# Redesigning a minibinder for PSB27-H2

The target is PSB27-H2, a chloroplast photosystem II D1 precursor processing protein from Arabidopsis thaliana. Its site is largely helical, mixing nonpolar and charged side chains.

Target sequence: SEEKLDEGEGVVGAFKTLFDPNERTKSGKELPKAYLKSAREVVKTMRESLKENPKDNAKFRRSADAAKESIRDYLSNWRGQKTVAGEESYVELENVIRALAKFYSKAGPSAPLPDEVKTEILDDLNKAEEFL

Starting binder, 68 residues: MKKYTKEEVARAVFLAFLAAIEALGELLEDKKENGDISEEEEKEYEEILKNGKKKFKEYFKKLEKAEQ

All structures and binding outcomes here are computed predictions, not assay measurements. Each step makes substitutions in the incumbent, the best binder so far.

## Step 1

Problem: Binder E8 has no steady target contact. Would dropping E8Y from the panel mean missing a better binder?

Solution: Yes, keep it; predicted binding improves slightly, making this the incumbent. Y8 also lacks a steady partner, so contacts do not explain the gain.

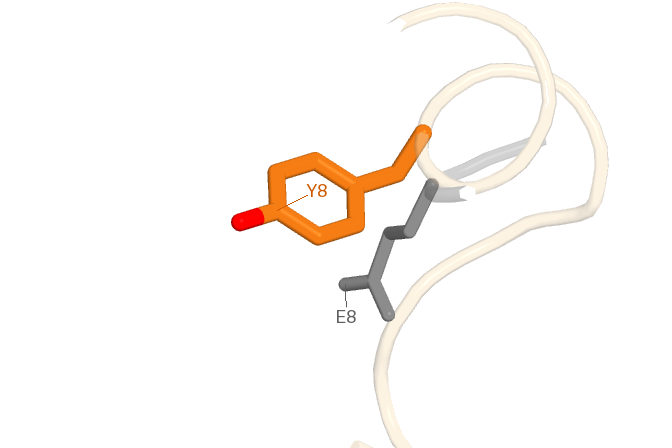
E8Y, with the old binder overlaid on the new pose: old side chains are gray, new ones orange and target residues blue, though none is near enough here. Only one of the repeated predictions is pictured each time, with dashes for its possible hydrogen bonds; the description keeps to bonds found in a majority of the models.

## Step 2

Problem: Binder E26 meets target R79 through packing, a salt bridge and a backbone hydrogen bond. Is binding gained or reduced with E26S?

Solution: Neither; predicted binding is about unchanged, and the incumbent stays. Serine keeps the packing and hydrogen bond, suggesting the bridge is dispensable.

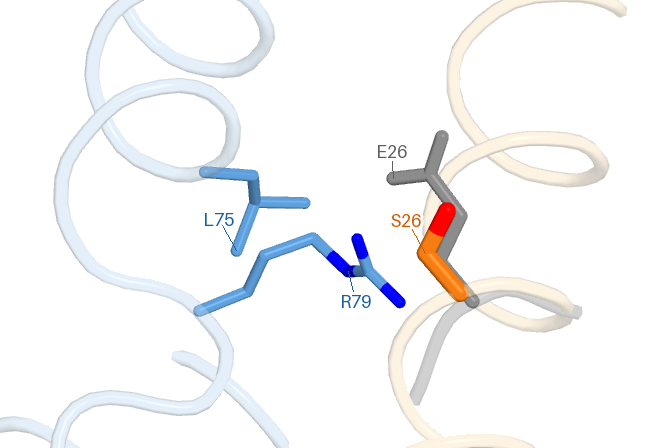
E26S beside target L75 and R79.

## Step 3

Problem: Binder A19 touches target K68, L24 touches target R98 and A101, and E44 grazes target R98 and K102. Would A19Q/L24D/E44Q help or hurt?

Solution: Neither, really, in the prediction; the incumbent stays. Q19 and D24 keep their partners, while Q44 has none. D24 adds a salt bridge to target R98, perhaps offsetting packing lost elsewhere.

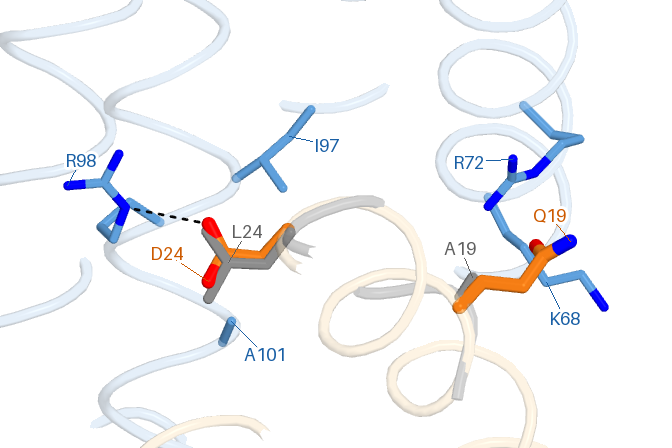
L24D and A19Q near target K68, R98 and A101.

## Step 4

Problem: Binder V9 lacks a steady partner, I48 rests on target A101 and K102, and N51 on target S105. Should V9W/I48Y/N51R bind worse than the incumbent?

Solution: No, it is expected to bind about the same, and is set aside. W9 reaches target S110, Y48 keeps only target K102, and R51 holds target S105. The pose shifts, apparently trading old contacts for comparable ones.

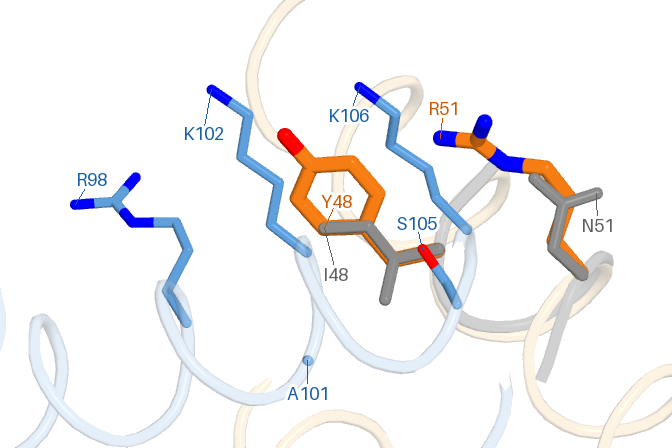
I48Y and N51R near target A101, K102 and S105.

## Step 5

Problem: Binder L27 lies against target E94 and I97, K55 against target K106 and G108, and V9 has no steady partner. Would dropping V9Q/L27K/K55D forfeit a better binder?

Solution: No, drop it; predicted binding declines sharply. No reliable pose emerges. Placing charge against nonpolar target I97 may be costly, as may reversing the charge at binder position 55.

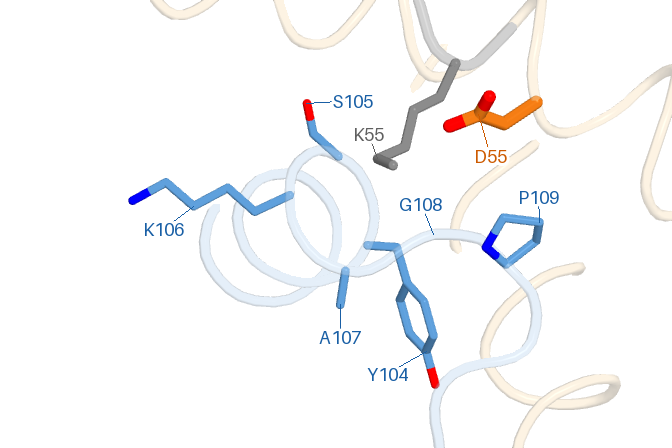
K55D near target K106 and G108.

## Step 6

Problem: Binder L15 and A16 graze target K68, while L27 meets target E94 and I97. Is binding gained or reduced with L15Y/A16W/L27N?

Solution: Reduced, by prediction, so the incumbent stays. The binder cannot be placed with confidence. Both this step and the previous one make position 27 polar, suggesting leucine matters, though the new rings could also crowd the interface.

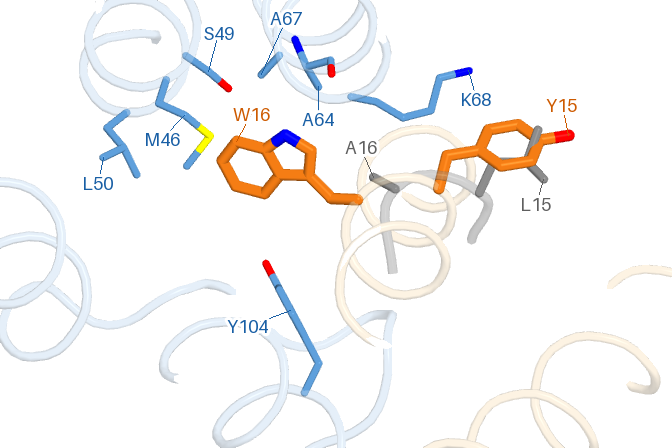
A16W and L15Y near target A64, A67 and K68.

## Step 7

Problem: Binder A12 touches target R61, V13 touches target S110, and K31 forms a salt bridge with target E94. Would A12Q/V13W/K31R help or hurt?

Solution: Neither; modelled binding is similar, and the incumbent stays. R31 keeps the bridge but approaches the positive target R98. In a shifted pose, W13 gains target P109 while binder F14 and F17 lose it, plausibly an even exchange.

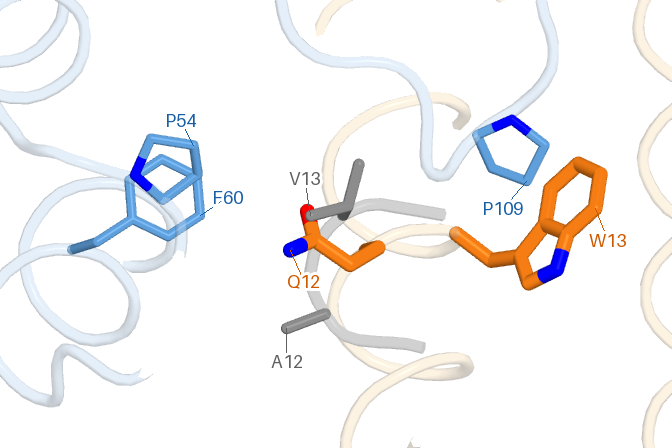
V13W and A12Q near target P54, F60 and P109, with the old binder overlaid on the new pose.

## Step 8

Problem: Binder E22 and K31 form salt bridges with target R72 and E94, respectively; Y45 packs and hydrogen-bonds with target R98. Should E22Q/K31H/Y45E bind worse?

Solution: No, it is predicted to bind better and becomes the incumbent. Q22 disengages, H31 hydrogen-bonds to target E94, and E45 forms a salt bridge with target R98. That new charge pair may help, but no substitution is isolated.

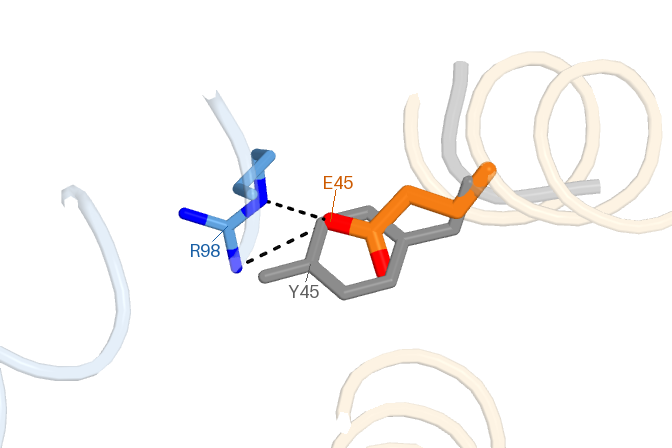
Y45E beside target R98.

## Step 9

Problem: Binder V9 now brushes target R61. I'm tempted to drop V9I; would I miss a better binder?

Solution: Yes, keep it as the incumbent; computed binding is slightly better. The larger I9 only grazes target D56, leaving the gain unexplained.

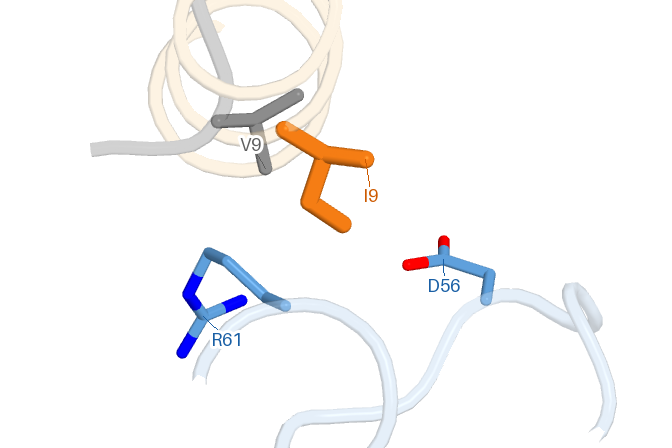
V9I near target D56 and R61.

## Step 10

Problem: Binder F17 rests on target Y104 and P109, L24 on target R98 and A101, and E45 pairs with target R98. Is binding gained or reduced with F17P/L24F/E45W?

Solution: Gained, by prediction, and all three carry forward. Each keeps its packing partners, although the salt bridge goes, and binder F56 gains target P109. Aromatic rings can lie favorably against arginine, so F24 and W45 may suit target R98, but P17 could also contribute.

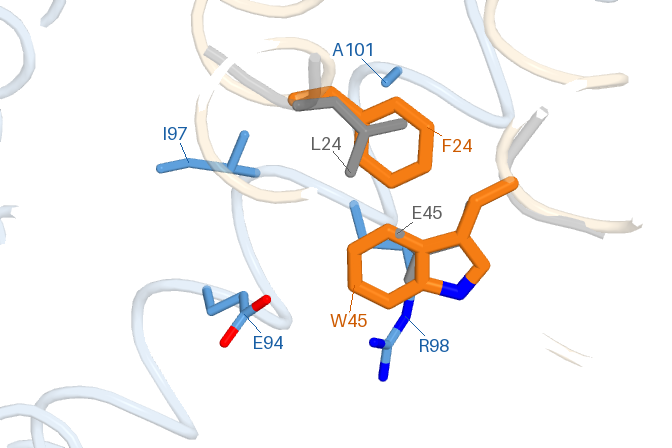
L24F and E45W near target I97, R98 and A101.

## Step 11

Problem: Binder D30 packs against target R79 and forms a salt bridge with it. Would D30W help or hurt?

Solution: Hurt, in the prediction; the incumbent stays. W30 touches target R79, G80 and A85 but loses the bridge. Despite the added contacts, its bulk may fit poorly against this loop.

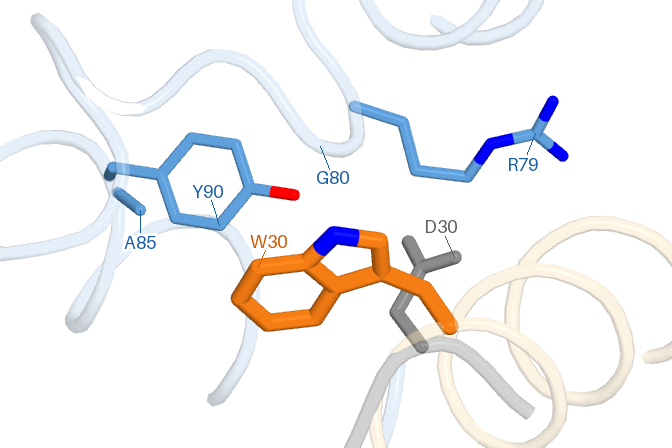
D30W near target R79, G80 and A85.

## Step 12

Problem: Binder A12 touches target R61, D30 pairs with target R79, and H31 hydrogen-bonds to target E94. Should A12S/D30A/H31K bind worse?

Solution: No, better binding is expected, and it becomes the incumbent. S12 keeps its partner, K31 restores the salt bridge, and A30 skims target R79 and G80. Binder N34 gains a hydrogen bond to the target G80 backbone. Alanine may let the helix settle closer, which would implicate size more than lost charge in step 11.

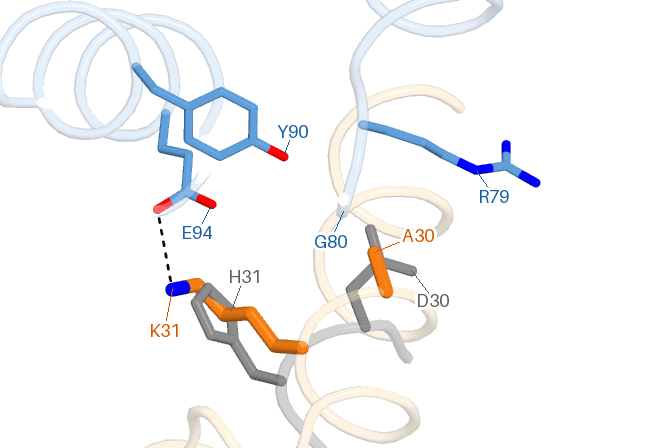
D30A and H31K near target R79, G80 and E94.

## Step 13

Problem: Binder Q22 has no lasting target contact. Would dropping Q22E mean missing a better binder?

Solution: No, predicted binding is about the same, and the incumbent stays. E22 regains its salt bridge with target R72, which may only just repay the cost of shedding water.

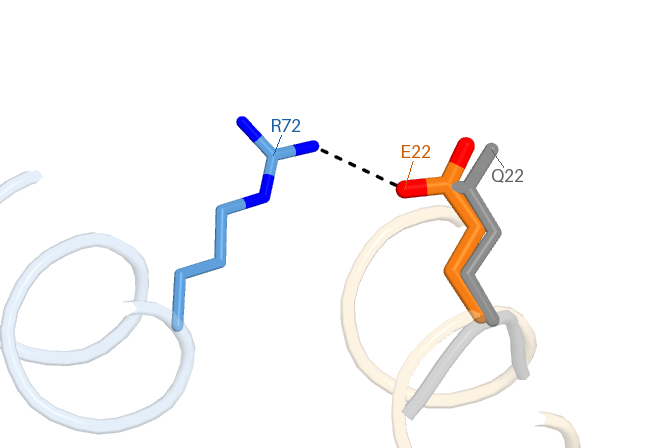
Q22E beside target R72.

## Step 14

Problem: Binder A20 touches target L100, N51 touches target S105, and K55 meets target G108 while hydrogen-bonding to the target K106 backbone. Is binding gained or reduced with A20Q/N51S/K55N?

Solution: Greatly reduced, by prediction; the incumbent stays. Q20 still touches target L100, while S51 and N55 hydrogen-bond to the target S105 backbone. Binder A23 loses target I97. Glutamine may crowd a nonpolar patch, or losing binder K55 may be costly, as suspected in step 5.

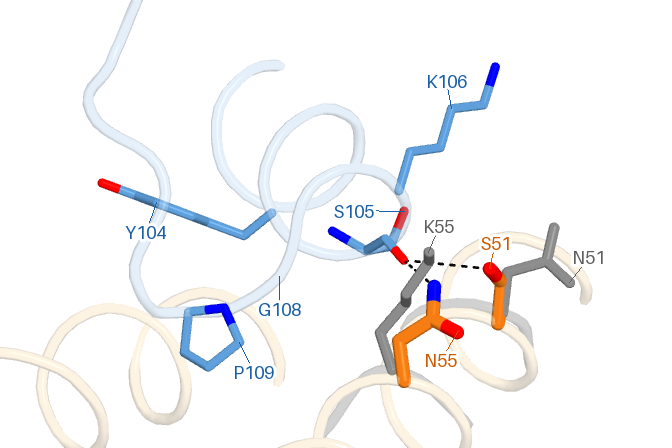
K55N and N51S near target S105, K106 and G108.

## Step 15

Problem: Binder A16 grazes target A64, Q22 lacks a partner, and F56 rests on target P109. Would A16I/Q22E/F56I help or hurt?

Solution: Help, as modelled, and all three carry forward. I16 sits against target A64, E22 pairs with target R72, and I56 only brushes target P109. Better nonpolar packing might contribute, since Q22E alone changes little.

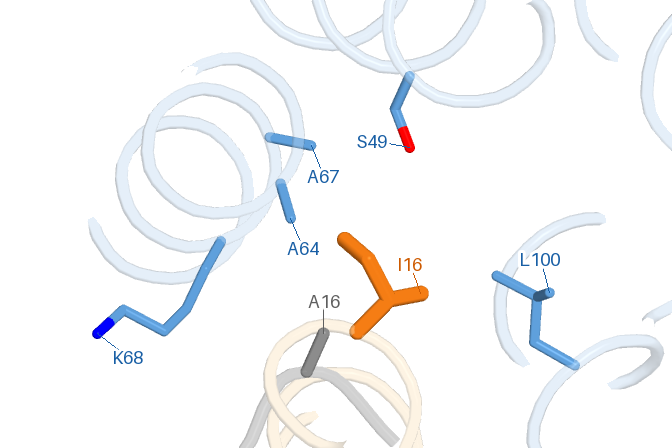
A16I near target A64, A67 and L100.

## Step 16

Problem: Binder Y8 and S12 touch target R61, and I16 touches target A64. Should Y8E/S12A/I16A bind worse than the incumbent?

Solution: No, predicted binding is about the same, and the incumbent stays. E8 disengages, A12 keeps its partner, and A16 only grazes target A64. Binder Y4 gains a hydrogen bond to target R61, perhaps compensating. The reversal cautions against crediting I16 alone for step 15.

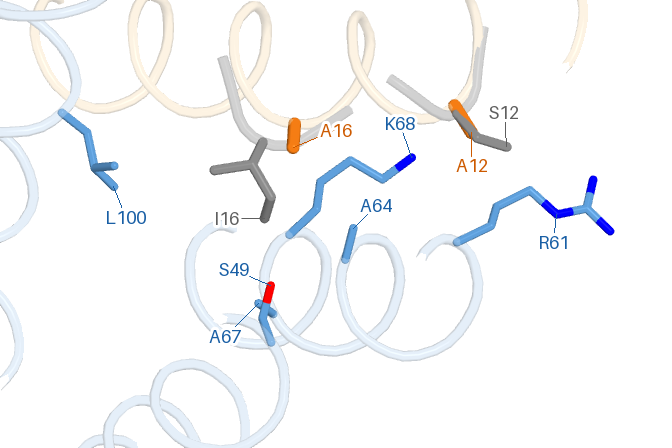
I16A and S12A near target R61 and A64.

## The resulting design

The overall best comes from step 15 and is predicted to bind far better than the start. It carries E8Y/V9I/A12S/A16I/F17P/L24F/D30A/Y45W/F56I.

Final sequence: MKKYTKEYIARSVFLIPLAAIEAFGELLEAKKENGDISEEEEKEWEEILKNGKKKIKEYFKKLEKAEQ

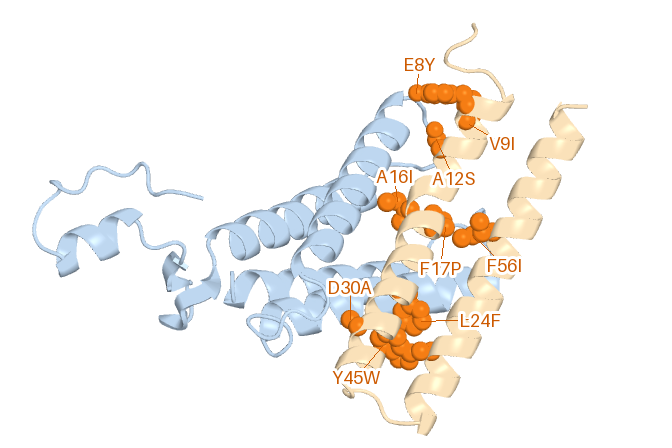
The final complex, with the target pale blue, the binder pale orange and side chains differing from the start as orange spheres.

The predictions favor a nonpolar face on the binder's first helix: small A20 and A23, with larger I21, F24 and L27, covering target I97, L100 and A101. They also favor binder F24 and W45 against target R98 and binder P17 against target Y104 and P109, though only tested as a group.

Around that core, the favored binder has a small residue at 30 beside target R79, lysine at 31 opposite target E94, and lysine at 55 by target G108. Binder positions 8, 12, 22 and 26 appear tolerant, and an extra salt bridge need not improve predicted binding.

The predictions argue against tryptophan at binder position 30. Less certainly, because these substitutions come in groups, they disfavor polar residues at 20 or 27 and replacing K55.